# A minibinder series against a pyridoxamine 5'-phosphate oxidase domain protein

The target was a pyridoxamine 5'-phosphate oxidase N-terminal domain-containing protein from the Terrabacteria group, possibly represented here by a single domain.

Target sequence: MAGMANWSEVEAAAPRLAVAVRGRFEAYGLAILATLRRDGSPRVSGIEPLFALGELWLGMMPDSRKAIDLSRDPRCALHNATTDKNVADGDAKITGRALAVTDQESLDAYRAAWAASAEIPVPEPFALFRVDVTELATIGVGDEELVIDFWREGGPPTRTTRK

Starting minibinder, 91 residues: SEPSYVHLGRELLEENGVKNVSEESIKAIMALMYKVSPRFMFFFFDFSDEEALELEEAKEKADEVELTEKEKEFVKAMQEFLEKYNEALKR

Backbone model:
Amino acid sequence: MAGMANWSEVEAAAPRLAVAVRGRFEAYGLAILATLRRDGSPRVSGIEPLFALGELWLGMMPDSRKAIDLSRDPRCALHNATTDKNVADGDAKITGRALAVTDQESLDAYRAAWAASAEIPVPEPFALFRVDVTELATIGVGDEELVIDFWREGGPPTRTTRK
Amino acid sequence: SEPSYVHLGRELLEENGVKNVSEESIKAIMALMYKVSPRFMFFFFDFSDEEALELEEAKEKADEVELTEKEKEFVKAMQEFLEKYNEALKR
Repeated sequence: MAGMANWSEVEAAAPRLAVAVRGRFEAYGLAILATLRRDGSPRVSGIEPLFALGELWLGMMPDSRKAIDLSRDPRCALHNATTDKNVADGDAKITGRALAVTDQESLDAYRAAWAASAEIPVPEPFALFRVDVTELATIGVGDEELVIDFWREGGPPTRTTRK
Repeated sequence: SEPSYVHLGRELLEENGVKNVSEESIKAIMALMYKVSPRFMFFFFDFSDEEALELEEAKEKADEVELTEKEKEFVKAMQEFLEKYNEALKR
């Protein structure tokens, strides 16, 4: 799709950055999701993203505020959870659109992938979204420098360092 | 207007085969789940700060609400799930 990529397409376009971002999100399992309220103002909430089957999945309670936000306006952003204000483990961000998924095959595949990953059944009921990515970033520290890796769909990944 | 945690609790119960639950019982059930895992409740249900305060207050009286047999079975199963969820987070 023009201007967006599912997770497998991100992996193909920016393999090293995709590995780094996925690793930082999976390190703690919990992330922060930003969605848009009806008036356009931001909402933040907790989320457990799942990288599986070439997709980035977001499961949530049907009719929860974030689910209603995304059903109206799919624009979203994700930030990994961080425990270190010195950015020792690094930060990761994903920007894109969370598109609703309702077909039974995908719902069943998500159930299986969740159970395999979490070693417990997915909580029921759930609404499911898949994220198509527009931008990807990591920020970390290497050799006493701030290291920023960035990718925007349609272009190559870039790296910037700052002292 | 955004759905309340009572509405979300009713949906949760109905999707799990528990119907015709009174508002009082829904509030108690949600409070009993919140008591076991406030983090899961925040993340999954995405309720407001005002609703969180209501759930904190409701915890103290939730055990006093008379629940039907199906409602008790749901609470037991969900609390067991939430205990497993909490264990997974410690990793």

The site had three main parts on the target: a stretch from Met60 to Lys66 that ran from hydrophobic to charged, a proline-rich loop from Glu119 to Phe126, and a patch around Leu30, Gly46 and Glu48. All structures and binding outcomes were computed predictions, not measurements. Each mutant was made from and compared with the working design, the highest-ranked sequence up to that point.

## 1. Phe81Met

Phe81Met, in binder helix 5, left predicted binding about the same. The phenylalanine had rested on target Pro123, whereas methionine found no steady partner, suggesting that this ring contact was worth little by itself. The starting sequence remained the working design.

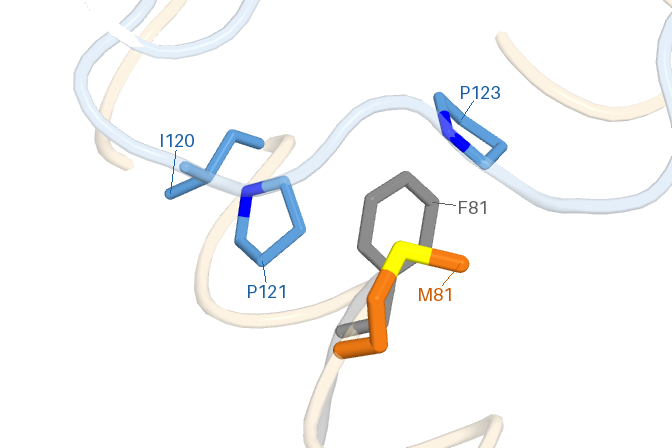
Phe81Met with target Ile120, Pro121 and Pro123, showing the old side chain in gray, the new one in orange and target residues in blue. These views use one predicted model apiece and draw its polar contacts as dashes; a bond that most other predictions lack is treated as absent in the text.

## 2. Phe47Val

With Phe47Val, in a binder loop, the mutant ranked lower. Phenylalanine had only grazed target Arg65, and the new complex could not be modelled reliably, so the contacts offered no explanation. The edit was dropped.

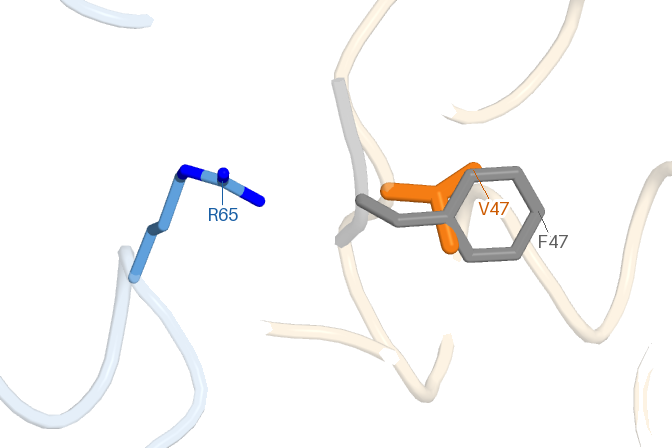
Phe47Val beside target Arg65.

## 3. Phe81Tyr

Phe81Tyr was predicted to strengthen binding. Tyrosine kept the helix 5 contact with target Pro123, also lay against Ile120 and Pro121, and hydrogen-bonded to the Pro121 backbone. Its hydroxyl probably suited this loop, since proline offers a carbonyl acceptor next to a nonpolar ring.

Elsewhere, target Arg65 gained a salt bridge with binder Asp46 and a hydrogen bond with the backbone of binder Phe47, while binder Glu2 and Glu51 lost their salt bridges. The mutant became the working design.

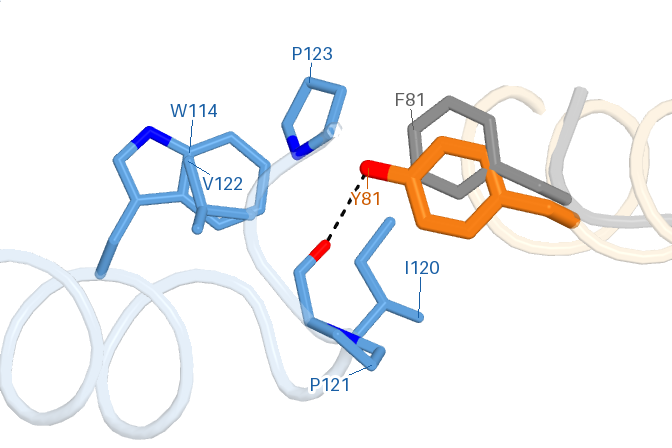
Phe81Tyr with target Trp114 and the loop from Ile120 to Pro123.

## 4. Phe47Leu

The loop edit Phe47Leu left the rank essentially unchanged. The backbone hydrogen bond to target Arg65 gave way to a glancing contact, and binder Asp46 lost its salt bridge as Glu2 and Glu51 regained theirs. These shifts may have cancelled out. The working design kept Phe47, although its ring appeared dispensable.

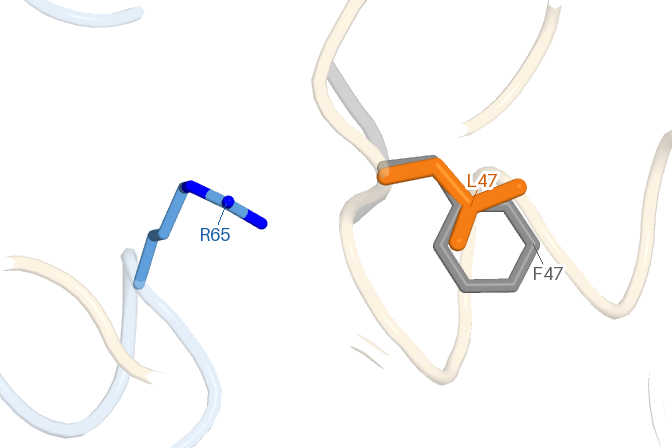
Phe47Leu beside target Arg65.

## 5. Asp46Phe

Predicted binding was far weaker after Asp46Phe, in the same binder loop. Aspartate had held target Arg65 through a salt bridge and a backbone hydrogen bond, and had both touched target Lys66 and bonded to its backbone. The mutant gave no trustworthy bound structure, but a likely cause was that a phenyl ring can supply neither the charge nor the side-chain hydrogen bond. Asp46 stayed.

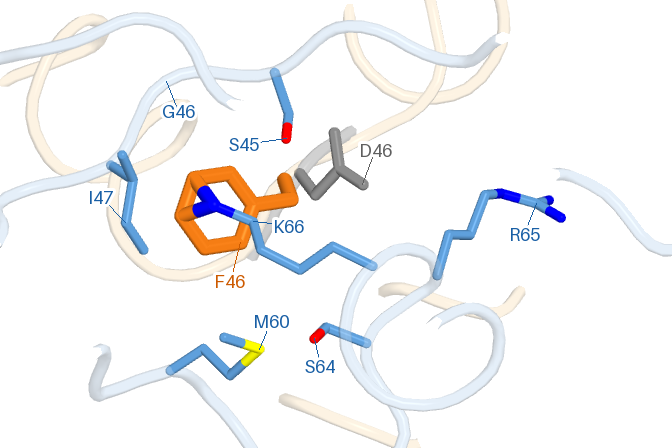
Asp46Phe among target residues including Gly46, Ser64, Arg65 and Lys66.

## 6. Leu8Phe

Leu8Phe, in binder helix 1, was expected to hurt binding. Leucine had fitted against target Asp63 and Ser64. A larger, rigid ring may have suited that surface poorly, though the mutant's placement was too uncertain to show this. Leucine was retained.

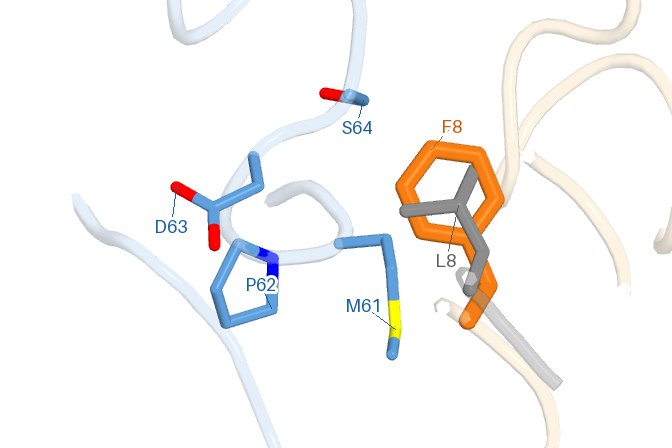
Leu8Phe with target Met61, Pro62, Asp63 and Ser64.

## 7. Phe43Asn and Phe47Ile

The mutant combining Phe43Asn in binder helix 3 with Phe47Ile in the following loop ranked far higher. Binder Phe43 had lain against target Leu30 and Gly46. Asparagine gave up Leu30, kept Gly46 and the backbone hydrogen bond to target Lys66, and added a hydrogen bond to target Glu48. A small amide plausibly made a better neighbor for that carboxylate than a nonpolar ring.

Binder Ile47 only brushed target Arg65, losing the backbone bond there. Binder Glu2 recovered its salt bridges but came near the like-charged target Asp69, binder Asp46 lost its salt bridge, and binder Arg39 left target Leu30. Neither edit was tested alone, so the gain belonged to the pair, and both were carried forward.

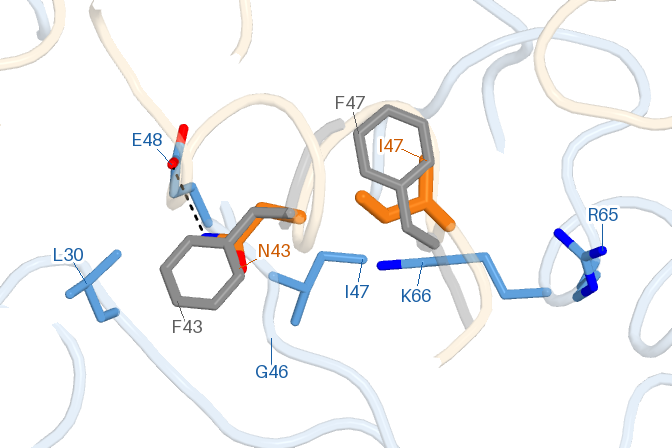
Phe43Asn and Phe47Ile with target Leu30, Gly46, Glu48, Arg65 and Lys66.

## 8. Tyr81Phe

Reversing the helix 5 edit with Tyr81Phe was predicted to weaken binding. The ring still met target Ile120 and Pro123, but both the packing and the hydrogen bond at Pro121 disappeared. Because only a hydroxyl had been removed, this supported the reading of mutant 3. The working design kept Tyr81.

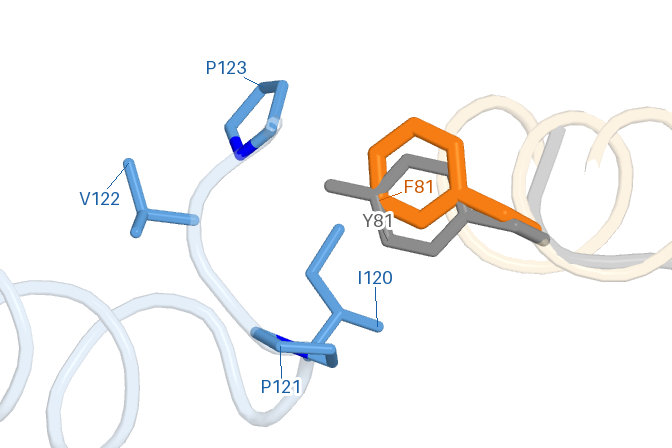
Tyr81Phe with target Ile120, Pro121, Val122 and Pro123.

## 9. Phe44Met

With Phe44Met in helix 3, the binder was predicted to bind much more weakly. Phenylalanine had joined two parts of the site, touching target Met60 and Met61 as well as Pro123 and Phe126. Methionine preserved the main-chain hydrogen bond with Met61 but packed against only Met60 and Pro123. A flexible chain apparently filled this hydrophobic space less well than a broad ring.

Binder Glu2 also lost its salt bridges, while binder His7 gained a hydrogen bond to target Asp63. The edit was discarded.

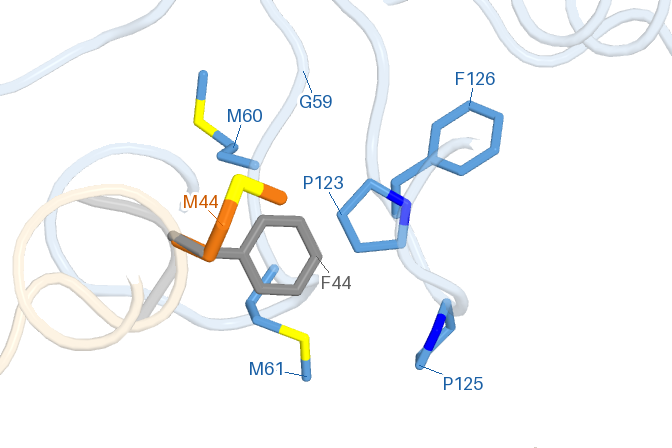
Phe44Met among target residues including Met60, Met61, Pro123 and Phe126.

## 10. Leu8Phe

Leu8Phe, now in the binder carrying Asn43 and Ile47, ranked far lower. Leucine and phenylalanine both touched target Met61, Asp63 and Ser64, so the local partners did not explain the drop. Farther away, binder Glu2 let go of target Arg43 and Arg65, binder Asp46 paired with Arg65, and binder Glu15 met target Glu124. The ring may have altered how helix 1 sat. Leu8 again stayed.

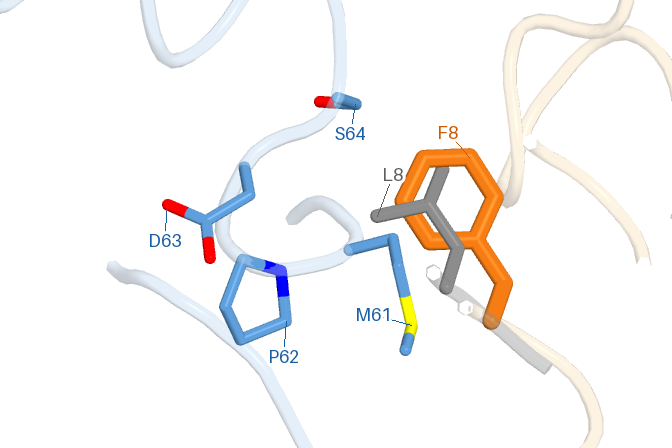
Leu8Phe beside the target loop from Met61 to Ser64.

## 11. Ser4His

Predicted binding was stronger with Ser4His, at the start of binder helix 1. Serine had made no lasting contact, whereas histidine hydrogen-bonded to the backbone of target Asp63 and leaned on Arg65. Its longer reach and polar ring probably allowed both interactions.

Binder His7 also bonded to target Asp63. Binder Glu2 lost its salt bridges, as it had in both higher- and lower-ranked mutants, so they seemed a poor guide to outcome. His4 entered the working design.

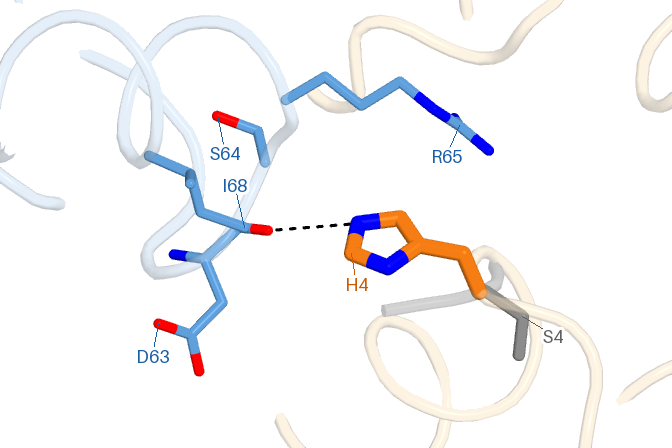
Ser4His with target Asp63, Ser64, Arg65 and Ile68.

## 12. Leu8Tyr

Leu8Tyr, in helix 1, was predicted to weaken binding sharply. Tyrosine kept leucine's contacts with target Asp63 and Ser64, and added Met61 and a hydrogen bond to the Asp63 backbone. Along the helix, however, binder Asn16 lost its bond to the backbone of target Glu124, and binder Glu15 approached that like-charged residue. As with phenylalanine, aromatic bulk here may have unsettled the helix, at a cost the new bond could not repay. The edit was not kept.

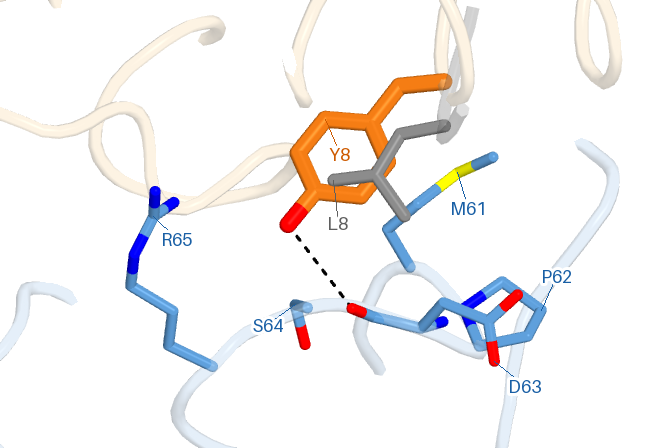
Leu8Tyr with the target stretch from Met61 to Arg65.

## 13. Leu12Phe

The Leu12Phe mutant, altered one turn farther along helix 1, was predicted to bind more tightly. Leucine had scarcely reached target Met61, Glu124 and Pro125, while phenylalanine settled against them, probably filling unused space between the two target loops. Binder Glu11 gained contact with target Met61, and binder Tyr81 lost contact with target Pro123. Phe12 was carried forward.

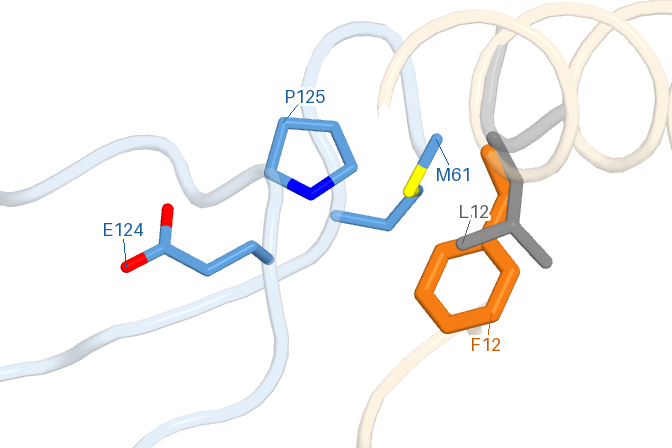
Leu12Phe with target Met61, Glu124 and Pro125.

## 14. Phe44Ile

Phe44Ile, in binder helix 3, was expected to hurt binding. The main-chain hydrogen bond with target Met61 survived, but packing shrank to Pro123 alone, without Met60, Met61 or Phe126. Together with the methionine result, this suggested that the position needed the ring's size and shape as well as its hydrophobicity. Phe44 was retained.

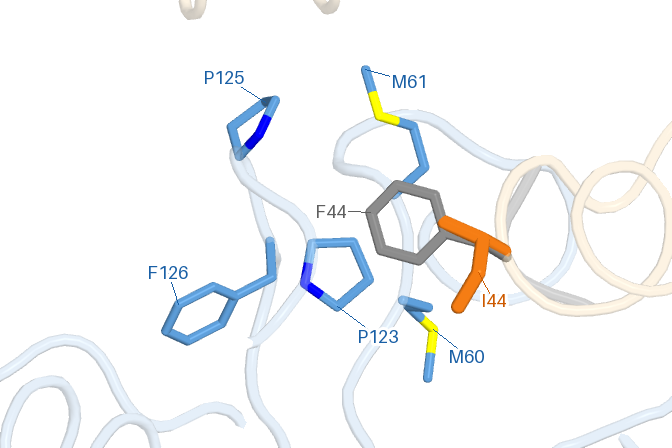
Phe44Ile with target Met60, Met61, Pro123, Pro125 and Phe126.

## 15. Glu15Leu

Glu15Leu, in binder helix 1, made no clear difference to predicted binding. Either side chain rested on target Pro125, so that contact apparently did not depend on charge. Binder His7 lost its hydrogen bond to target Asp63. The working design kept Glu15.

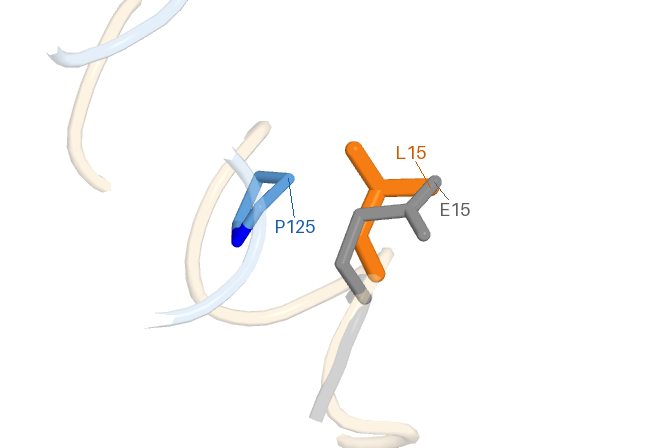
Glu15Leu beside target Pro125.

## The final design and what the predictions favored

The best design was mutant 13, which ranked far higher than the start and carried Ser4His, Leu12Phe, Phe43Asn, Phe47Ile and Phe81Tyr. Its interface was predicted with confidence.

Final sequence: SEPHYVHLGREFLEENGVKNVSEESIKAIMALMYKVSPRFMFNFFDISDEEALELEEAKEKADEVELTEKEKEFVKAMQEYLEKYNEALKR

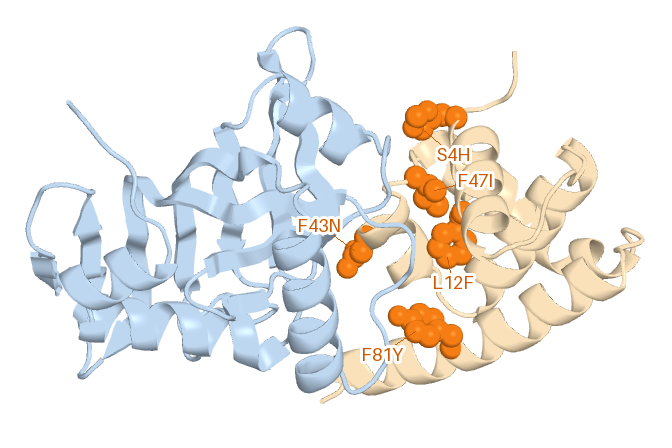
The whole final complex, with the target in pale blue, the binder in pale orange and side chains that differ from the start as orange spheres.

The predictions favored aromatic rings at specific places along the target's proline-rich loop. Binder Phe44 and Phe12 each linked that loop to target Met61, while binder position 81 did best with tyrosine, which combined packing with a hydrogen bond to the target backbone.

The charged parts of the site favored polar partners: binder His4 at target Asp63 and Arg65, and binder Asp46 at target Arg65 and Lys66. Binder Asn43 joined the unedited Tyr85 in bonding to target Glu48, though it was favored only as tested, together with Ile47. Binder positions 15 and 47 tolerated leucine.

The binder edits to avoid were aromatic replacements for Leu8, methionine or isoleucine for Phe44, phenylalanine for Asp46, and valine at position 47. Extra bulk was predicted to help where it appeared to close a gap, and added contacts alone did not guarantee a higher rank.